A cysteine, the only one in its chain, lay among leucines, isoleucines and basic side chains on the largely helical surface studied here. The target was the clathrin/coatomer adaptor adaptin-like N-terminal domain-containing protein of Streblomastix strix, and the starting design was a minibinder of 86 residues. All structures and changes in binding were computed, and none was measured.

Target sequence: MSTYGGIEKLYSLFKRTDINKEIKDRAAICIGRLFRAKELPHSMRTEIISYLKTLINDSENFIKTNSRIILRNLAQNSVNKTDIEKGGFKIPQ

Starting binder sequence: DSEEPPPEAAREELVEFARDIKKLIEEIEKEYGDKLSDETKKLIASFKEYVEDLEKNKDSLTKRSIINFLDFVIQIFDILIDEIDD

Here is the predicted structure of the unmutated complex.
């Protein structure tokens, strides 16, 4: 329960228009790590997944590697997987 | 680049997130402590101290401070997931 409250605040941070890319990337990654293979809440699922997809070829190795691992873990859940695989998307190795 | 202070609302959201993550990690440590290595337990203790310092120094936070904290959270959960999934 307390974790869910923190996730909403982390999502609020992610959504801000006055933070830089480094913070936004890491907020999305934190959300992904906290859910692991669990279904992302409907309110954020498509947005977080879409954003993580933009990070899979990031020039920063830390961002690239984490976003790929997170998407693989999220894809273990069928609801998340459906969202991830829209348009034939495949997670790079 | 990161010396520019973040908005006050962003600092508040980070501190509240940090409190909630500290509590979650304490619950994980209580439930799964037998699976956690001594090195991981030391890292958790360092994380808890980091959160306390972050709360005390909220007005001094920079964008770099927020980035460093979020990196620490990512590291901790990567390690916890690996050890608990065994």
């Amino acid at each position: 329960m307390s974790t869910y409250g923190g996730i909403e605040k982390l999502y609020s941070l992610f959504k801000r228009t006055d933070i830089n890319k480094e913070i936004k990337d890491r907020a999305a990654i934190c959300i992904g790590r906290l859910f692991r293979a669990k279904e992302l809440p409907h309110s954020m699922r498509t947005e977080i997944i879409s954003y993580l997809k933009t990070l899979i070829n990031d020039s920063e190795n830390f961002i690239k590697t984490n976003s790929r691992i997170i998407l693989r873990n999220l894809a273990q859940n069928s609801v998340n997987k459906t969202d991830i695989e829209k348009g034939g998307f495949k997670i790079p190795q | 680049d990161s010396e520019e202070p973040p908005p006050e609302a962003a600092r508040e959201e980070l501190v509240e997130f940090a409190r909630d993550i500290k509590k979650l990690i304490e619950e994980i440590e209580k439930e799964y402590g037998d699976k956690l290595s001594d090195e991981t337990k030391k890292l958790i203790a360092s994380f808890k101290e980091y959160v306390e310092d972050l709360e005390k120094n909220k007005d001094s936070l920079t964008k770099r401070s927020i980035i460093n904290f979020l990196d620490f959270v990512i590291q901790i959960f990567d390690i916890l997931i690996d050890e608990i999934d065994d």

Each step edited the incumbent, the best design up to that point, and was judged against it.

Relative to the starting design, the I81D variant was predicted to be a far stronger binder. The original could not be placed reliably on the target, whereas the new aspartate, in binder helix 3, formed salt bridges with target R33 and R36 and rested against the latter. A carboxylate presumably gave the helix an anchor on this basic patch that isoleucine could not supply. The variant became the incumbent.

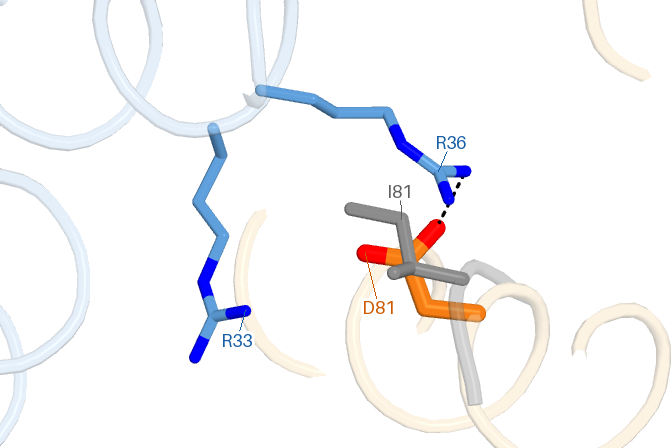
The I81D edit beside target R33 and R36, with the old side chain in gray, the new one in orange and target residues in blue. Dashes in these pictures mark polar contacts in a single prediction; the text follows the consensus of the predictions, so the two can differ.

The next step examined E16R, in helix 1, and predicted binding was diminished. Binder E16 had lain against target K9 and formed a salt bridge with it. Arginine preserved the contact but replaced the ion pair with neighbouring positive charges, a likely source of the penalty. E16 was retained.

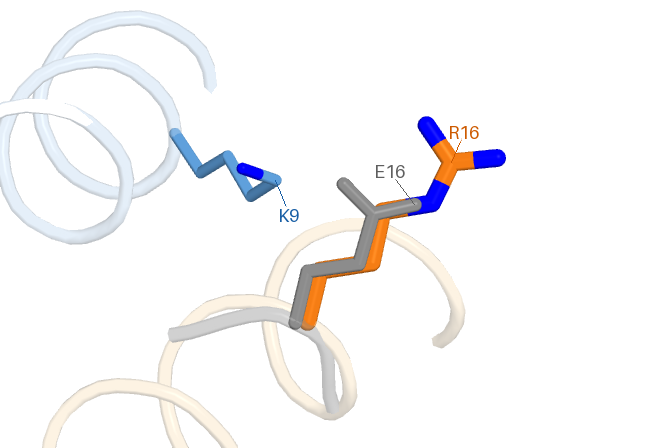
The E16R edit, shown with target K9.

Following the paired edits P6Q and L14V, the binder was expected to hold the target more tightly. In the binder's N-terminal loop, P6 had lacked a stable partner, but glutamine reached target I23. In helix 1, valine settled against target L13, which leucine had only grazed. Binder K63 also gained a salt bridge to target E22, and binder D71 met target F62. Neither edit could be credited alone, and both were carried forward.

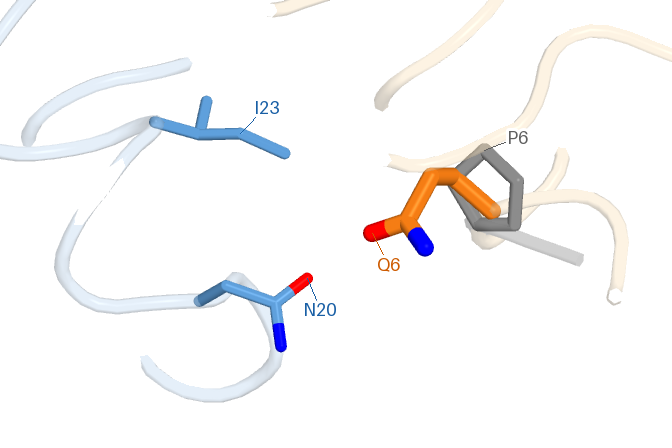
The P6Q edit, shown with target N20 and I23.

The model indicated that F17N greatly weakened the interface. From helix 1, binder F17 had covered target G6, L10 and L34. Asparagine contacted target K9 and L10 and hydrogen-bonded to their backbone, but no longer reached G6 or L34, and neighbouring contacts shifted. Polar bonds were apparently a poor exchange for covering a nonpolar patch, and the edit was discarded.

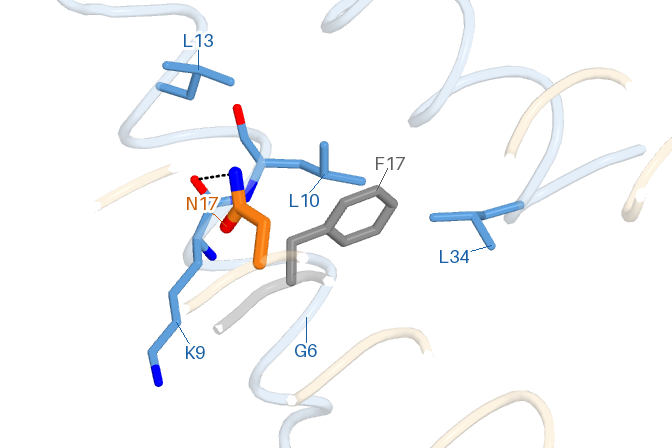
The F17N edit among target G6, K9, L10, L13 and L34.

Compared with the incumbent, the F17W variant was predicted to be a much weaker binder. Tryptophan lay against target K9 and L13 in place of G6, L10 and L34. The larger ring probably did not fit where phenylalanine had sat, so aromatic character alone seemed insufficient. F17 stayed.

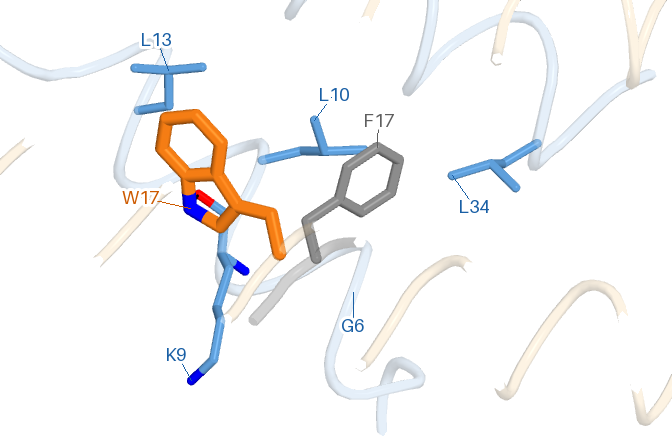
The F17W edit among target G6, K9, L10, L13 and L34.

When D71T was examined in helix 3, computed binding was essentially unaffected. Binder D71 had touched target R26 and F62 and formed a salt bridge with the arginine. Threonine kept the contact with F62 and offered R26 a hydrogen bond, which suggested that a neutral polar partner could serve here. The incumbent kept D71.

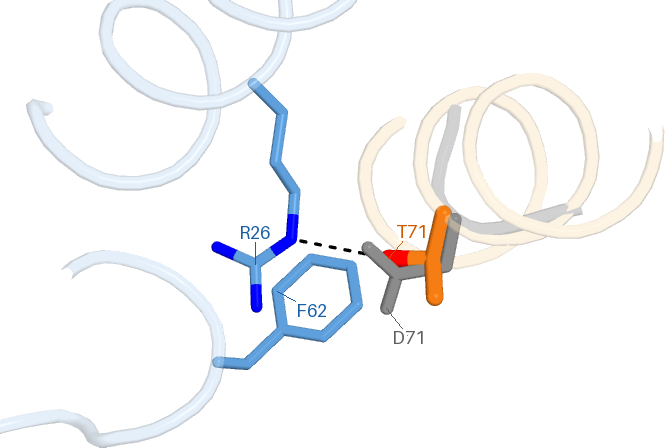
The D71T edit beside target R26 and F62.

After Q6R, the design was expected to bind about as tightly as the incumbent. Arginine gave up the glutamine's contact with target I23 and found no lasting partner, and the salt bridge from binder K63 to target E22 disappeared. Binder I67 gained contact with target I23, perhaps offsetting the losses. The edit was not adopted.

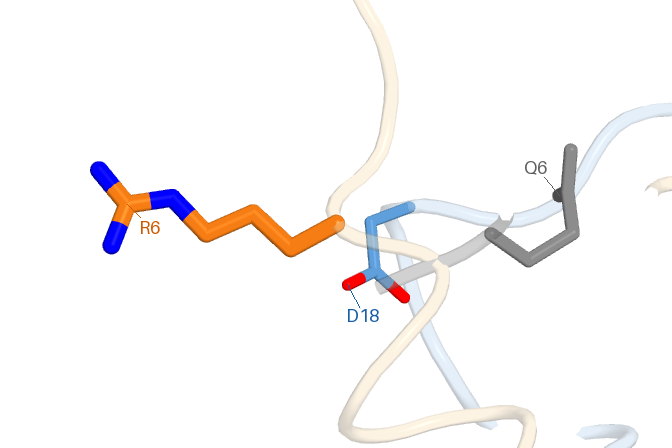
The Q6R edit near target D18, with the old binder laid onto the new pose.

According to the model, E16L and D85L together weakened the interface. Binder E16 had been paired with target K9, and binder D85, in helix 3, with target R36. The leucines touched those same residues but could not form salt bridges, and binder I74 lost contact with target R26. Lost charge pairing was the likely cause, although the share of each edit was unresolved. Neither was kept.

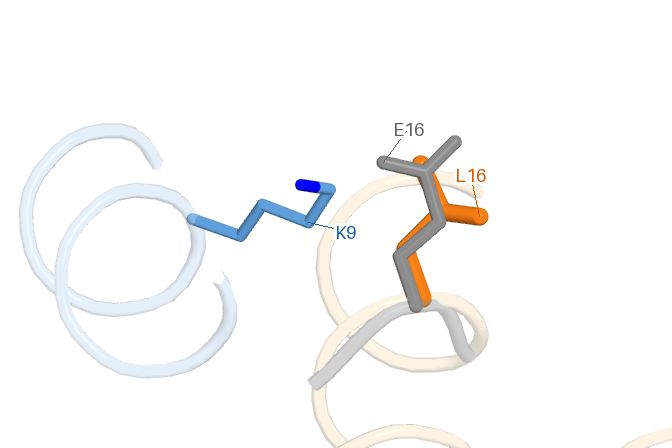
The E16L edit, shown with target K9.

Against the incumbent, the I74V variant was predicted to be the stronger binder. In helix 3, isoleucine had contacted target R26, I29, C30 and F62, of which valine retained only F62. Binder D78 also ceased to lie against target R33, while binder Q6 gained a hydrogen bond to target N20. These changes did not readily explain the gain, though a smaller side chain may have eased crowding. The variant became the incumbent.

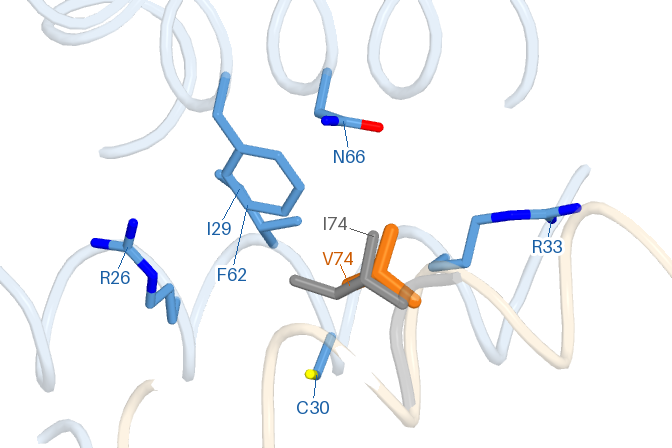
The I74V edit among target R26, I29, C30, R33, F62 and N66.

A9N and D85S were then examined together, and predicted binding fell sharply. In helix 1, asparagine only brushed target R16, as alanine had, while serine reduced the salt bridge with target R36 to a hydrogen bond. Binder A10 gained contact with target R16, but the loop lost its links from Q6 to target N20 and from P7 to target D18. Either the missing charge or the disturbed loop could have been responsible, and both edits were dropped.

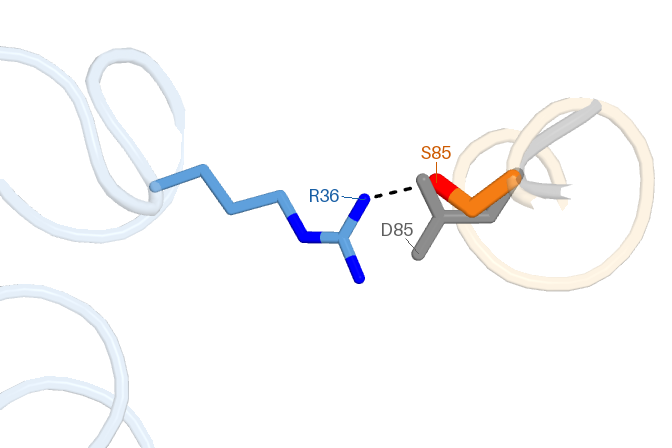
The D85S edit beside target R36.

Following F17H, the design was expected to bind far less tightly. No reliable arrangement of the complex emerged, so the histidine's contacts could not be read. Its more polar ring was plausibly ill suited to target L10 and L34, which phenylalanine had covered. The incumbent stood.

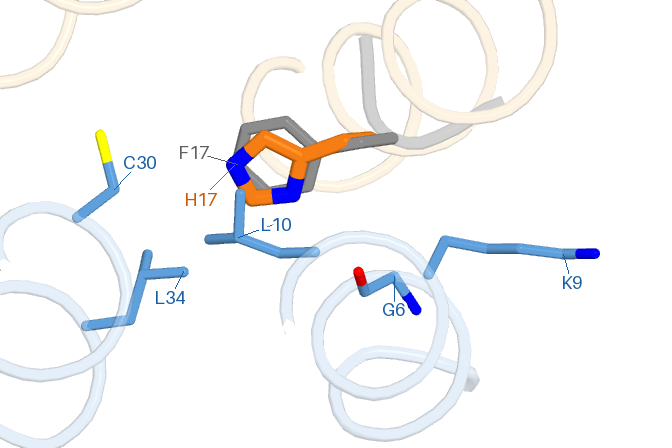
The F17H edit among target G6, K9, L10, C30 and L34.

In the model, F17Q severely weakened the interface. The binder again lacked a dependable placement. Like the result for asparagine, this suggested that an amide could not replace a hydrophobic group over target G6, L10 and L34, even on a longer side chain. The edit was rejected.

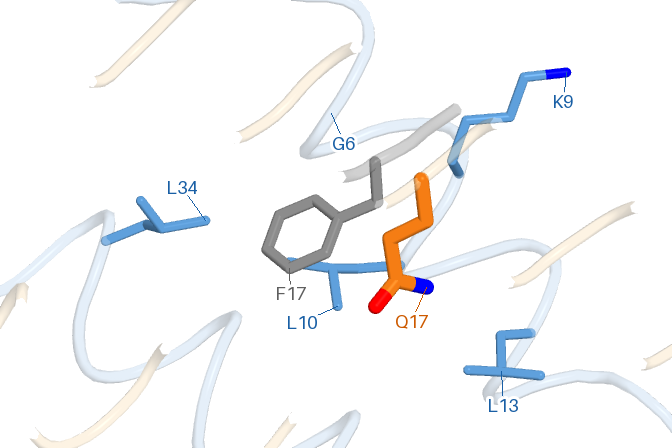
The F17Q edit among target G6, K9, L10, L13 and L34.

Relative to the incumbent, the variant carrying P7K and V14Q was predicted to be a far weaker binder. P7, in the binder's loop, had rested on target D18, and binder V14 on target L13, but the variant could not be positioned with confidence. A loosened loop or a polar group facing leucine might each have contributed. Neither edit was carried forward.

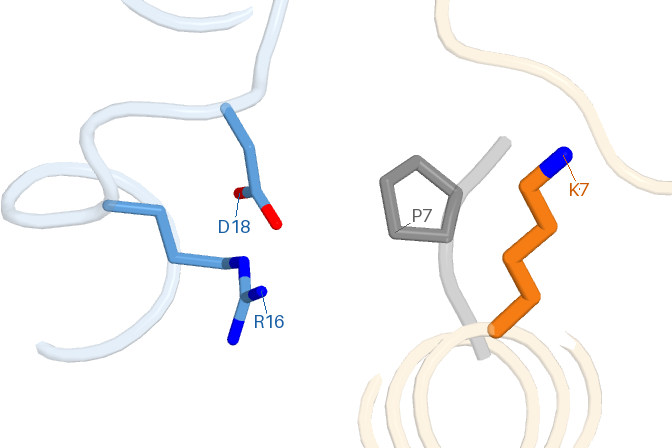
The P7K edit near target R16 and D18, with the variant laid onto the earlier design's pose.

The following step examined F17L, which left computed binding about the same. Leucine kept target G6 and L10 and added K9, though it did not reach L34. Elsewhere, binder E13 gained a salt bridge to target R16, while binder D20 lost its hydrogen bond to the backbone of target G6. Taken with the other substitutions, this implied that the position needed a hydrophobic side chain of moderate size, with or without a ring. The incumbent retained F17.

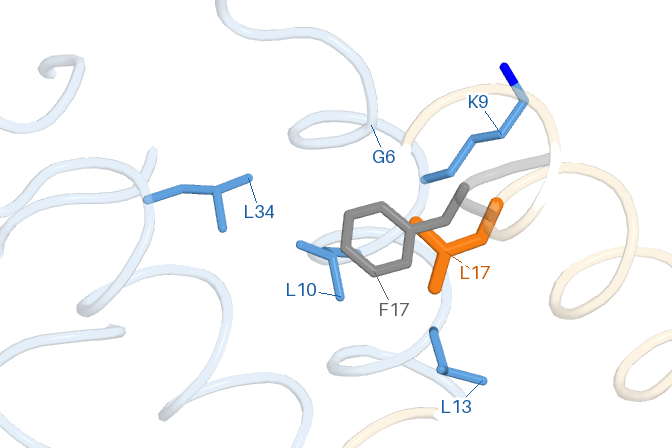
The F17L edit among target G6, K9, L10, L13 and L34.

After A10M, in helix 1, the binder was expected to hold the target less tightly. Alanine had only skirted target L13, R16 and I19, and methionine engaged them fully. However, binder Q6 lost target N20 and I23, and binder P7 lost target D18. The added bulk seemed to displace the loop at a net cost, and A10 was kept.

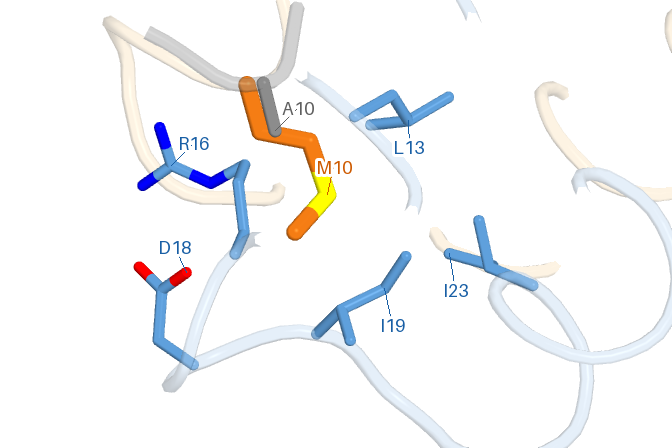
The A10M edit among target L13, R16, D18, I19 and I23.

The model indicated that E13L, also in helix 1, strengthened the interface. Glutamate had touched target S12 and L13 and hydrogen-bonded to the backbone of the latter. Leucine gave up that bond but spread across target K9, S12 and L13, and binder D20 gained a salt bridge to target K9. A nonpolar side chain probably better matched the target's leucine and the aliphatic stem of its lysine. This variant became the incumbent.

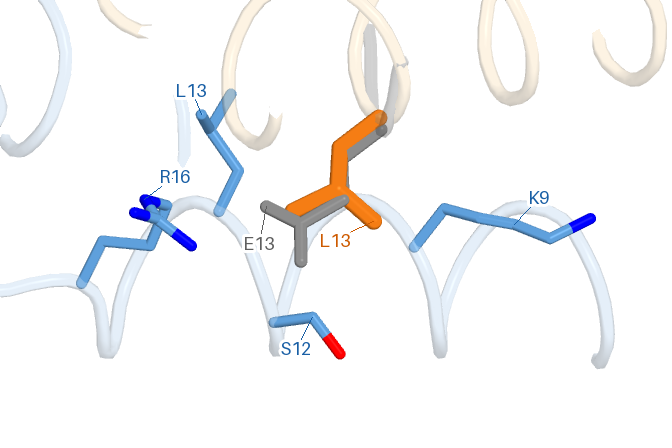
The E13L edit among target K9, S12, L13 and R16.

Compared with that incumbent, the A10W variant was predicted to be the weaker binder. Where alanine had made only glancing contact, tryptophan lay against target L13, R16, D18, I19 and I23 and hydrogen-bonded to D18. As with methionine, binder Q6 and P7 lost their partners, supporting the inference that bulk here competed with the loop. The edit was set aside.

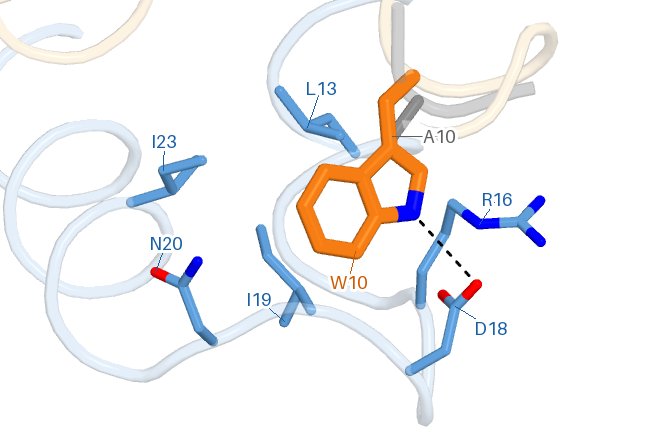
The A10W edit among target L13, R16, D18, I19, N20 and I23.

When A9E was examined, predicted binding was little changed. Glutamate formed a salt bridge with target R16, which alanine had scarcely reached. An ion pair at the rim of the interface may have gained little over interactions with water, and A9 was retained.

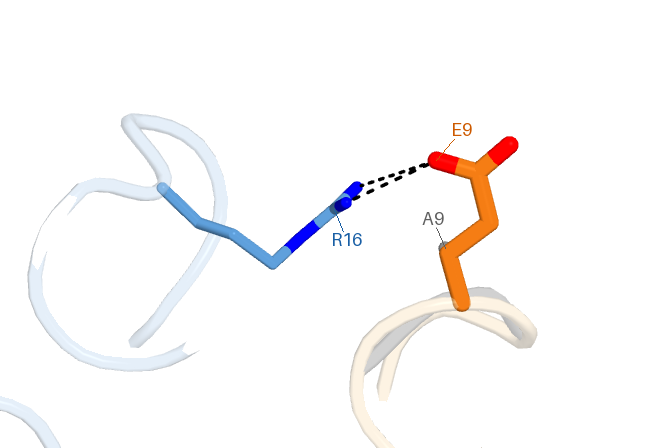
The A9E edit beside target R16.

The best design overall thus carried P6Q, E13L, L14V, I74V and I81D. It had a confidently modelled interface and was predicted to bind far better than the starting design.

Final binder sequence: DSEEPQPEAARELVVEFARDIKKLIEEIEKEYGDKLSDETKKLIASFKEYVEDLEKNKDSLTKRSIINFLDFVVQIFDILDDEIDD

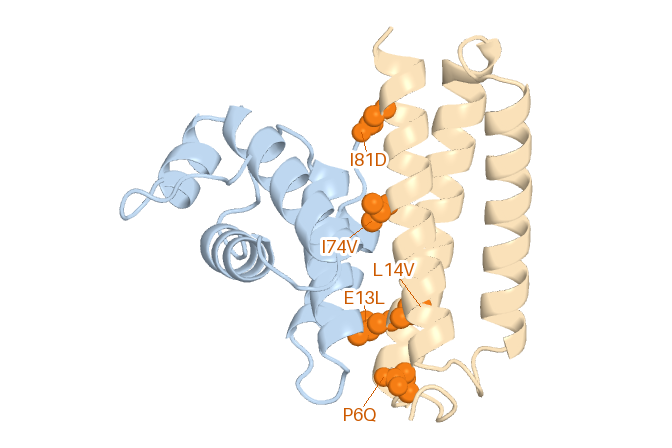
The whole final complex, with the target in pale blue, the binder in pale orange and side chains that differ from the start as orange spheres.

For this target, the predictions favored a hydrophobic core bordered by acidic side chains. On binder helix 3, D81 met target R33 and R36 and gave the largest predicted gain, while binder D78 and D71 paired with target R33 and R26, respectively. Threonine served equally at position 71. Binder L70 and V73 covered the cysteine, target C30, binder F77 lay on target L34, and valine was preferred to isoleucine at position 74, opposite target F62. On helix 1, the favored arrangement placed nonpolar residues at positions 13 and 14 against target L13, phenylalanine or leucine at 17 over target G6 and L10, and acids at 16 and 20 near target K9. A small residue at binder position 10 appeared to leave room for loop residues Q6 and P7 against target D18, N20 and I23.

The predictions disfavored polar or oversized side chains at binder position 17, bulk at 10 and a positive charge at 16. They also went against the paired edits that removed the acid at 85 or replaced P7 and V14. Additional contacts were not sufficient in themselves, and the favored side chains were those that seemed to suit their own patch without displacing their neighbours.